Student: How does a binder grip a site where exposed backbone and small greasy patches lie among charged side chains? Our target is a TonB C-terminal domain-containing protein from Pseudoalteromonas ulvae.

Target sequence: MFNMQKTMLISILVFSTSLFANTQYADIQVTQISPVPEQAIWQRSTHVSPKYPVKLAMNGVVGCAVYNVAISEQGKTQAIKLISQVSTKNSLAKEGRKIIKKFAWQPQPDQIAKASEQVIRLDFCMGGDSLEASEARCKQQTQFSCQKDTNS

Starting minibinder: MYYYIRFFAIRRENGKLYVILAFRFYDSYYDDDYGKIFYEYFEIYFDINDLDAGKKELDAFLSSSSYYDLSYYADYFREFYEEMKEELEDDQ

This is the structural model for those sequences.
């Protein structure tokens, strides 16, 4: 009876696949496109990086999205309108909107606090063997266009 | 001295899934030391199937750090934990 030999072979194959770990580092870069920082009434806090949405990370969802963001005279995020997105899944832009909604704003010292608008880009990156490698790769990604090229 | 908090990694190991909160601290006093930036890394692991254990480890870490005053960021770390928990609960 050869049934024991098949059982042993199956057991060996299963054992070999359970010994490895896989770490995927994820990063979000926030870029203020407009106005230039010197002209902005409101500045985002630089102490806090956004949390990568766990479901996006689990599914390897990456890309970029650009928004027009209205900020109230009290420094609260109000309207968020998607301008463009280049991503592996359209849900990236929806999750990016949730991230921007939670942004904290502080006024520039020499500016009068009033309602204003900003163009903000989010870059969602995964990969690299370390947090530093992932960050460096994501910063490079911010230099590329975040809209699909249809005519060039 | 500047503090710089970075997130995030997904780690799969022996059928378990971890969320890793990774962060580093910059010491701007050493920024010009032959073009080097001095900083240290810390990582906190959360098993997504045992978030309460991960929270206890986070709280213990925040209370035990003697080299860095993390109280400034403690609410931020706890808020990130609560957001992760809420996000994972919506999957059910």
């Amino acid at each position: 009876m050869f049934n024991m030999q098949k059982t042993m072979l199956i057991s060996i194959l299963v054992f070999s696949t359970s010994l490895f770990a896989n770490t995927q580092y994820a990063d979000i870069q926030v870029t203020q496109i407009s106005p230039v920082p010197e002209q902005a009434i409101w500045q985002r806090s630089t102490h806090v990086s956004p949390k990568y949405p766990v479901k996006l990370a689990m599914n390897g969802v990456v890309g970029c999205a650009v928004y027009n963001v209205a900020i109230s005279e009290q420094g609260k995020t109000q309207a968020i309108k998607l301008i463009s997105q280049v991503s592996t899944k359209n849900s990236l832009a929806k999750e990016g909107r949730k991230i921007i909604k939670k942004f904290a704003w502080q006024p520039q010292p020499d500016q009068i606090a009033k309602a204003s608008e900003q163009v903000i880009r989010l870059d969602f990156c995964m990969g690299g063997d370390s947090l530093e490698a992932s960050e460096a790769r994501c910063k490079q990604q911010t230099q590329f266009s975040c809209q699909k090229d249809t005519n060039s | 001295m500047y503090y710089y908090i970075r997130f995030f990694a997904i780690r799969r190991e022996n059928g378990k899934l971890y969320v890793i909160l990774a962060f580093r601290f910059y010491d701007s006093y050493y920024d010009d030391d032959y073009g080097k930036i001095f900083y240290e890394y810390f990582e906190i692991y959360f098993d997504i199937n045992d978030l309460d254990a991960g929270k206890k480890e986070l709280d213990a870490f925040l209370s035990s750090s003697s080299y860095y005053d993390l109280s400034y960021y403690a609410d931020y770390f706890r808020e990130f934990y609560e957001e992760m928990k809420e996000e994972l609960e919506d999957d059910q």

Tutor: It has to replace the water it displaces with suitable partners. Every structure and outcome here is computed from modeled complexes, not measured. Initially, the binder's first strand pairs with target N22, Q24 and A26, while its second helix lies along target V48 to K55. The best design so far is our reference.

Student: Is the binder variant R12Q/E13L/E87H predicted to bind better?

Tutor: No, predicted worse. In the reference, R12 hydrogen-bonds to target Q24 and the M58 backbone, E13 touches target A21, and E87 forms a salt bridge with target K51. Losing those polar links may hurt, but the variant has no reliable pose to inspect.

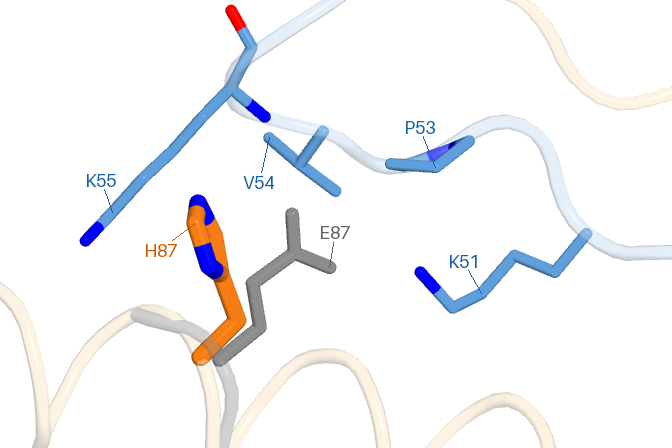
E87H on the reference pose near target K51, V54 and K55, with the old side chain gray, the new orange and target residues blue. Only one of the repeated predictions is pictured each time, with dashes for its possible hydrogen bonds; the description keeps to bonds found in a majority of the models.

Student: Which way would A9L/E13F/Y72T/F80Q move binding?

Tutor: Sharply downward, in the prediction. Binder A9 rests against target Y25, where leucine might crowd the paired strands, and F80Q removes a ring lying against target K51. With the placement uncertain, these are guesses.

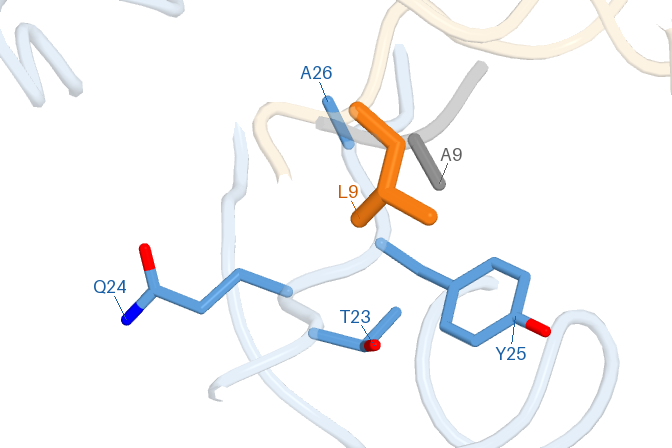
A9L beside target T23, Q24, Y25 and A26.

Student: Is Y3F/F80H/E87D/D90Y likely to make the binder stickier?

Tutor: No, likely less sticky. Binder Y3 and D90 had little contact to lose. Aspartate at 87 keeps the charge with less reach toward target K51, and histidine at 80 is more polar than phenylalanine. No dependable complex shows whether either matters.

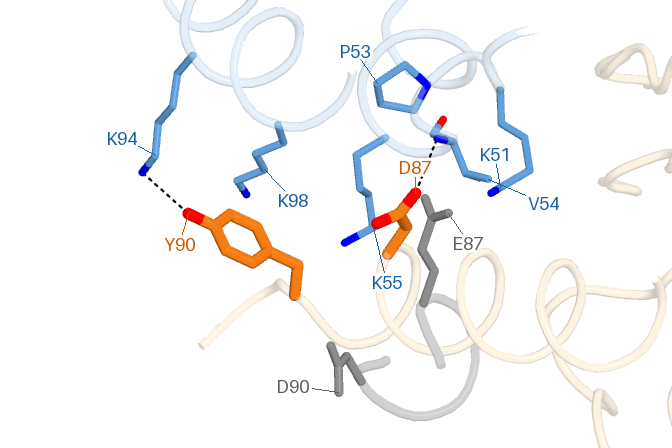
E87D and D90Y near target K51, K55, K94 and K98.

Student: Should R6T/A9T/V19F/Y73T be avoided?

Tutor: Yes, predicted binding drops steeply. Threonine cannot reproduce binder R6's salt bridge with target D27, and larger residues at 9 and 19 may fit poorly against target Y25 and V54. The model leaves the arrangement unresolved.

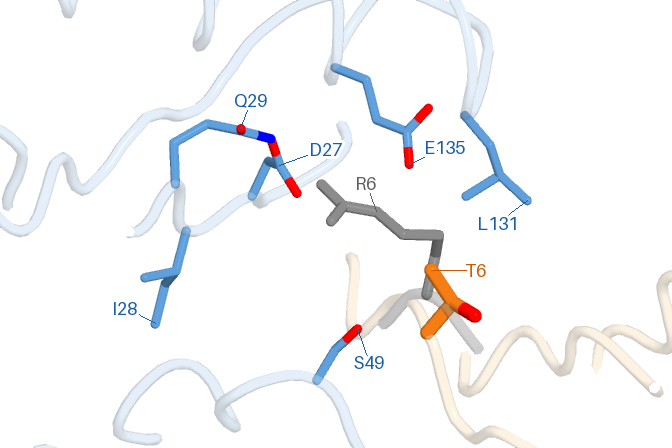
R6T near target D27, S49 and E135.

Student: Does R6K/R12K/Y76F bind more tightly or more loosely?

Tutor: More loosely, by prediction, and the binder shifts. Its K6 lies against target S49 and E135 instead of pairing with D27. Its K12 only grazes target N22, and F76 leaves target V48. Lysine keeps arginine's charge but lacks its broad hydrogen-bonding group, which may contribute.

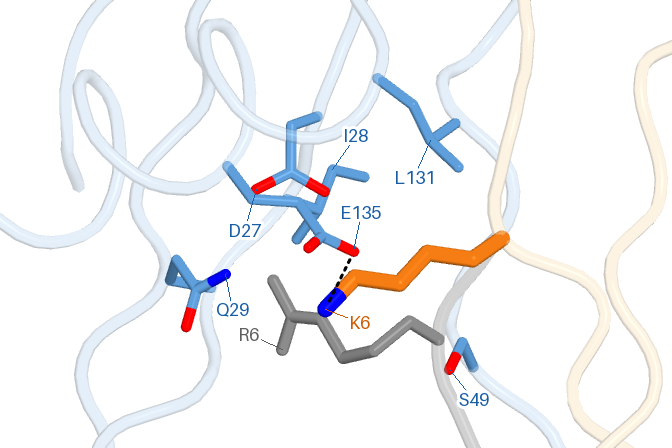
R6K among target D27, S49, L131 and E135.

Student: Is E13D/E83K/E87N predicted to be the better binder?

Tutor: No, predicted far worse. Binder E83 sits near target K51 and K102, so lysine there could be repelled, while E87N removes the charge paired with target K51. That is an inference, since no convincing pose emerges.

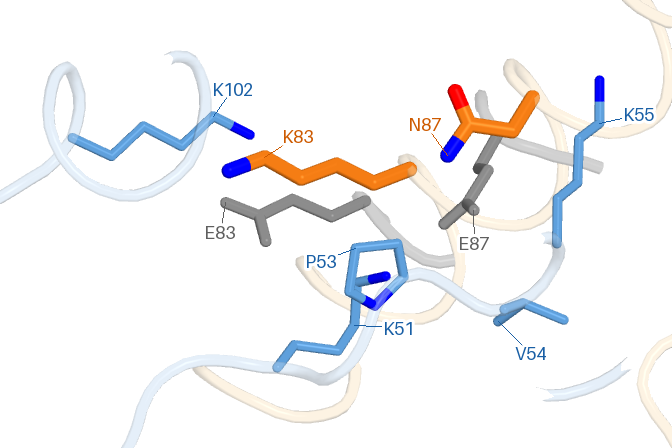
E87N and E83K on the reference pose near target K51, K55 and K102.

Student: In what direction would I5V/R11K/E83H/D91E move binding?

Tutor: Downward, as modeled. The pose moves, and binder residue 11 trades its hydrogen bond with target T23 for one to the S18 backbone. Salt bridges from binder 87 and 91 to target K51 and K55 disappear. New packing on target V54 and M58 apparently fails to compensate.

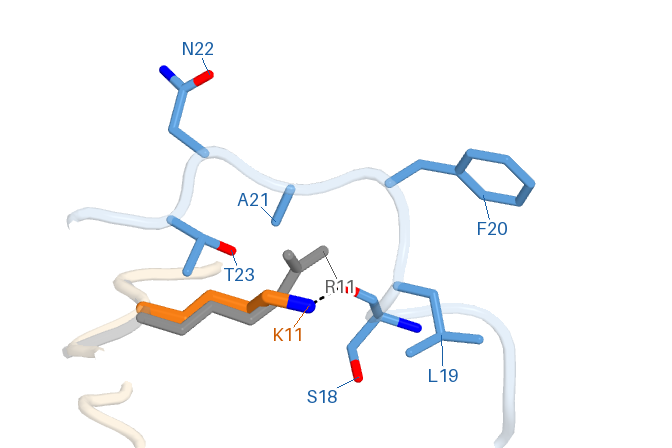
R11K near target S18, A21 and T23, with the old binder laid onto the new pose.

Student: Would R6K/R11Y/Y41S/M84I make it stickier?

Tutor: No, likely much less sticky. The replaced arginines engaged target D27 and T23, and serine offers little to cover target L131 as binder Y41 did. Without a trustworthy pose, the blame cannot be divided.

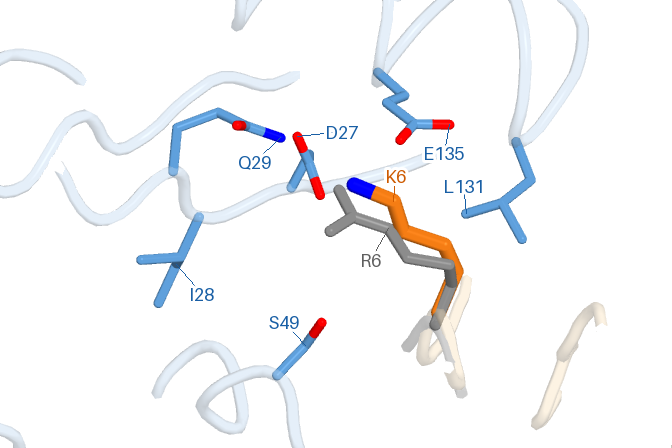
R6K on the reference pose near target D27, S49 and E135.

Student: Should we avoid I5V/Y41E/E43V/F80A?

Tutor: Yes, expected binding falls. Binder E41 no longer covers target L131, and A80 no longer reaches target K51. The binder shifts, also losing its hydrogen bond to target T23 and its packing on V48. Those rings may have helped seat it.

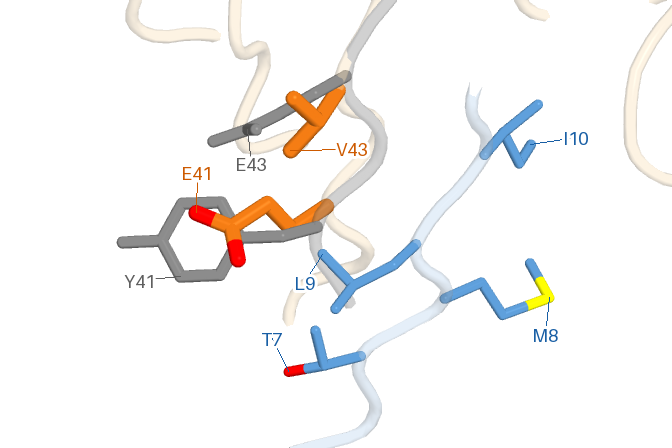
Y41E and E43V with target T7, M8, L9 and I10, the old binder laid onto the new pose.

Student: Is Y3I/F8L/V19I/F38R tighter or looser than the reference?

Tutor: Tighter, the model predicts, so all these mutations carry forward. Binder L8 keeps the backbone bond to target A26, though it loses the ring's packing on Y52, V54 and A57. The larger I19 touches target M58 as well as V54. Binder I10 also reaches M58, and E83 gains a salt bridge with target K51. Binder I3 and R38 make little or no contact. The nonpolar side chains may fit together better, but no mutation is tested alone.

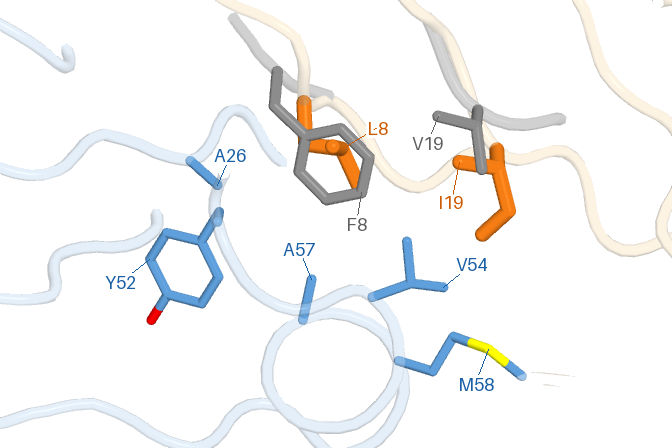
F8L and V19I facing target A26, Y52, V54, A57 and M58.

Student: Is L8F/A9S/E13F predicted to improve on that?

Tutor: No, predicted worse. The restored F8 meets target K51 and Y52 but loses the backbone bond to A26, which binder S9 now hydrogen-bonds instead. Binder F13 only brushes target A21, and I19 leaves target M58. The strand pairing may be disturbed.

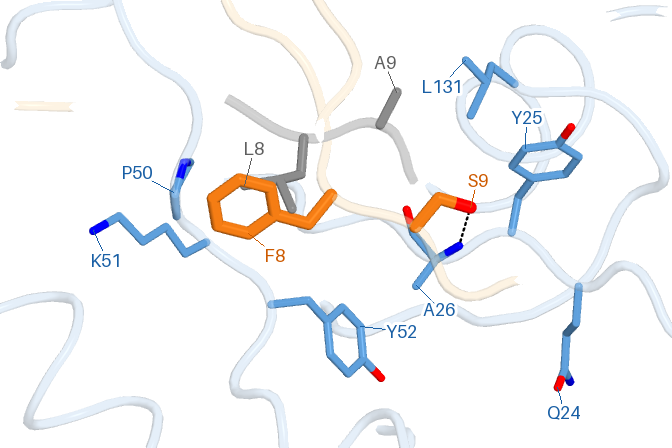
L8F and A9S near target Y25, A26, K51 and Y52.

Student: Where would Y4M/E83D/D91E move binding?

Tutor: It stays about put in the prediction, and the reference stands. Binder M4 just skims target H47 and S49. The shorter D83 keeps a salt bridge to target K102 but not K51, and E91 loses the one to target K55. These particular charge pairs seem dispensable here.

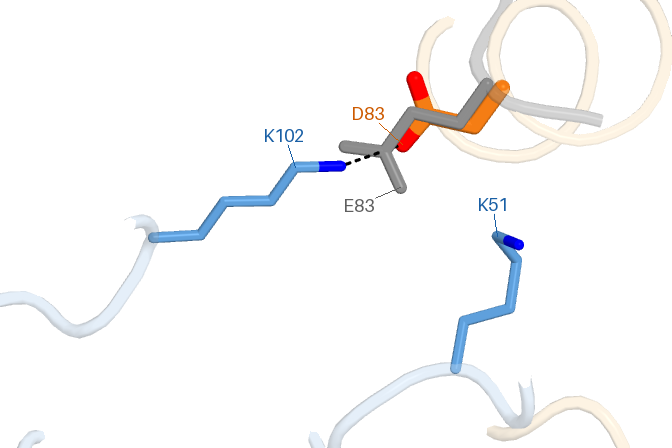
E83D beside target K51 and K102.

Student: Is Y4M/F7N/E87F likely to be stickier?

Tutor: Yes, likely far stickier, and it becomes the reference. Binder residue 4, formerly grazing target E135, now pairs its backbone with target H47 and S49 and packs on V48. Binder Y2 and R6 add hydrogen bonds along that loop. Residue 7 leaves target K51 to hydrogen-bond with D27 and touch L131. Binder F87 gives up glutamate's polar links and covers target V54, K55 and M58, a plausible fit because even lysine has a greasy stem. Y4M brought no gain with its previous companions, so the credit belongs to the combination.

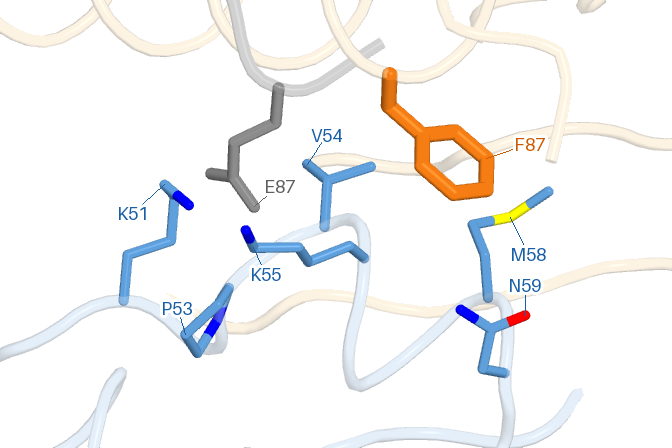
E87F near target K51, V54, K55 and M58.

Student: Should M4Y/E13F/R24Y/M84F be avoided?

Tutor: Yes, computed binding falls a long way. Tyrosine at 24 cannot keep arginine's salt bridge with target E135, and a ring at 4 might disrupt pairing with target H47 and S49. The binder finds no clear position, so the cause remains uncertain.

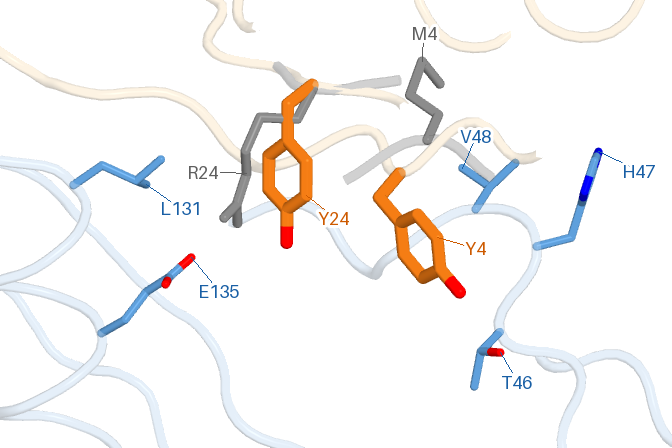
M4Y and R24Y on the reference pose near target H47, V48, L131 and E135.

Student: Does M4F/N7I/L8F/E83D bind more tightly or more loosely?

Tutor: Much more loosely, as predicted. Binder F4 barely reaches target H47, and the backbone bonds from binder 2, 4 and 6 to that loop vanish. Binder I7 cannot hydrogen-bond to target D27 and meets K51 and Y52 instead, while D83 loses its salt bridge to K51. Binder F8 adds contact with target A57, and new salt bridges form elsewhere, but these seem a poor exchange.

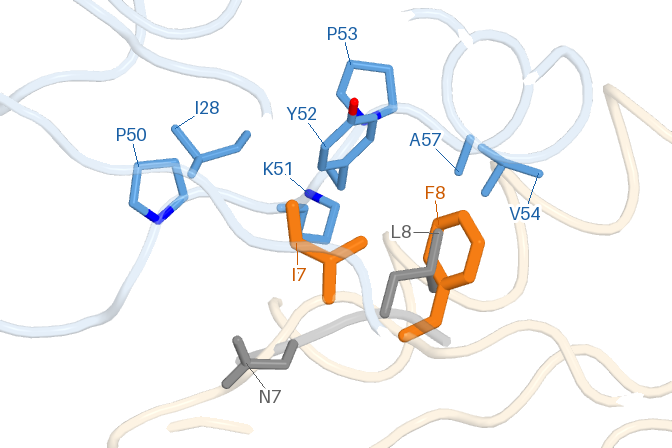
L8F and N7I near target K51, Y52, V54 and A57.

Student: Which design comes out best overall?

Tutor: The one carrying Y3I/Y4M/F7N/F8L/V19I/F38R/E87F, predicted to bind far better than the start, with a confidently modeled interface.

Final sequence: MYIMIRNLAIRRENGKLYIILAFRFYDSYYDDDYGKIRYEYFEIYFDINDLDAGKKELDAFLSSSSYYDLSYYADYFREFYEEMKEFLEDDQ

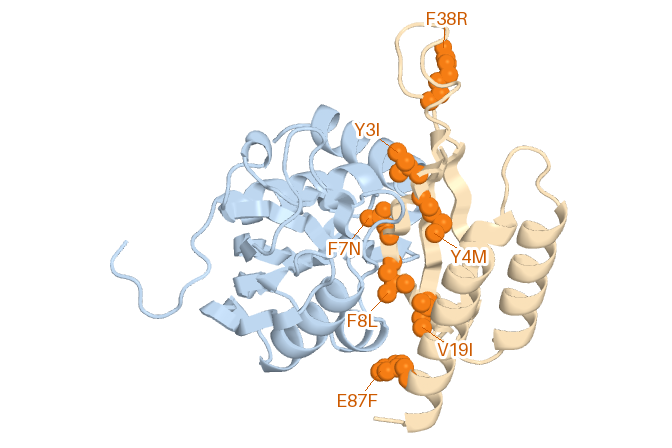
The final complex, with the target pale blue, the binder pale orange and side chains changed from the start as orange spheres.

Student: What does this target want from a binder?

Tutor: The predictions favor a strand that pairs with the target backbone in two stretches: binder 2, 4 and 6 along target H47 and S49, and binder 8, 10 and 12 along target A26, Q24 and N22. They favor flexible methionine at 4, polar asparagine at 7 for target D27, leucine at 8 and small alanine at 9. Nonpolar binder I10, L17, I19 and F87 gather around target M58, with the rings of F80 and Y41 on target K51 and L131. Binder R24 and E83 complement target E135 and K51.

Variants that replaced the arginines at 6, 11 or 12, put a positive charge at 83, or restored rings at 4 or 8 all had weaker predicted binding. These mutations always came in groups, so treat each as a caution rather than a proven cause.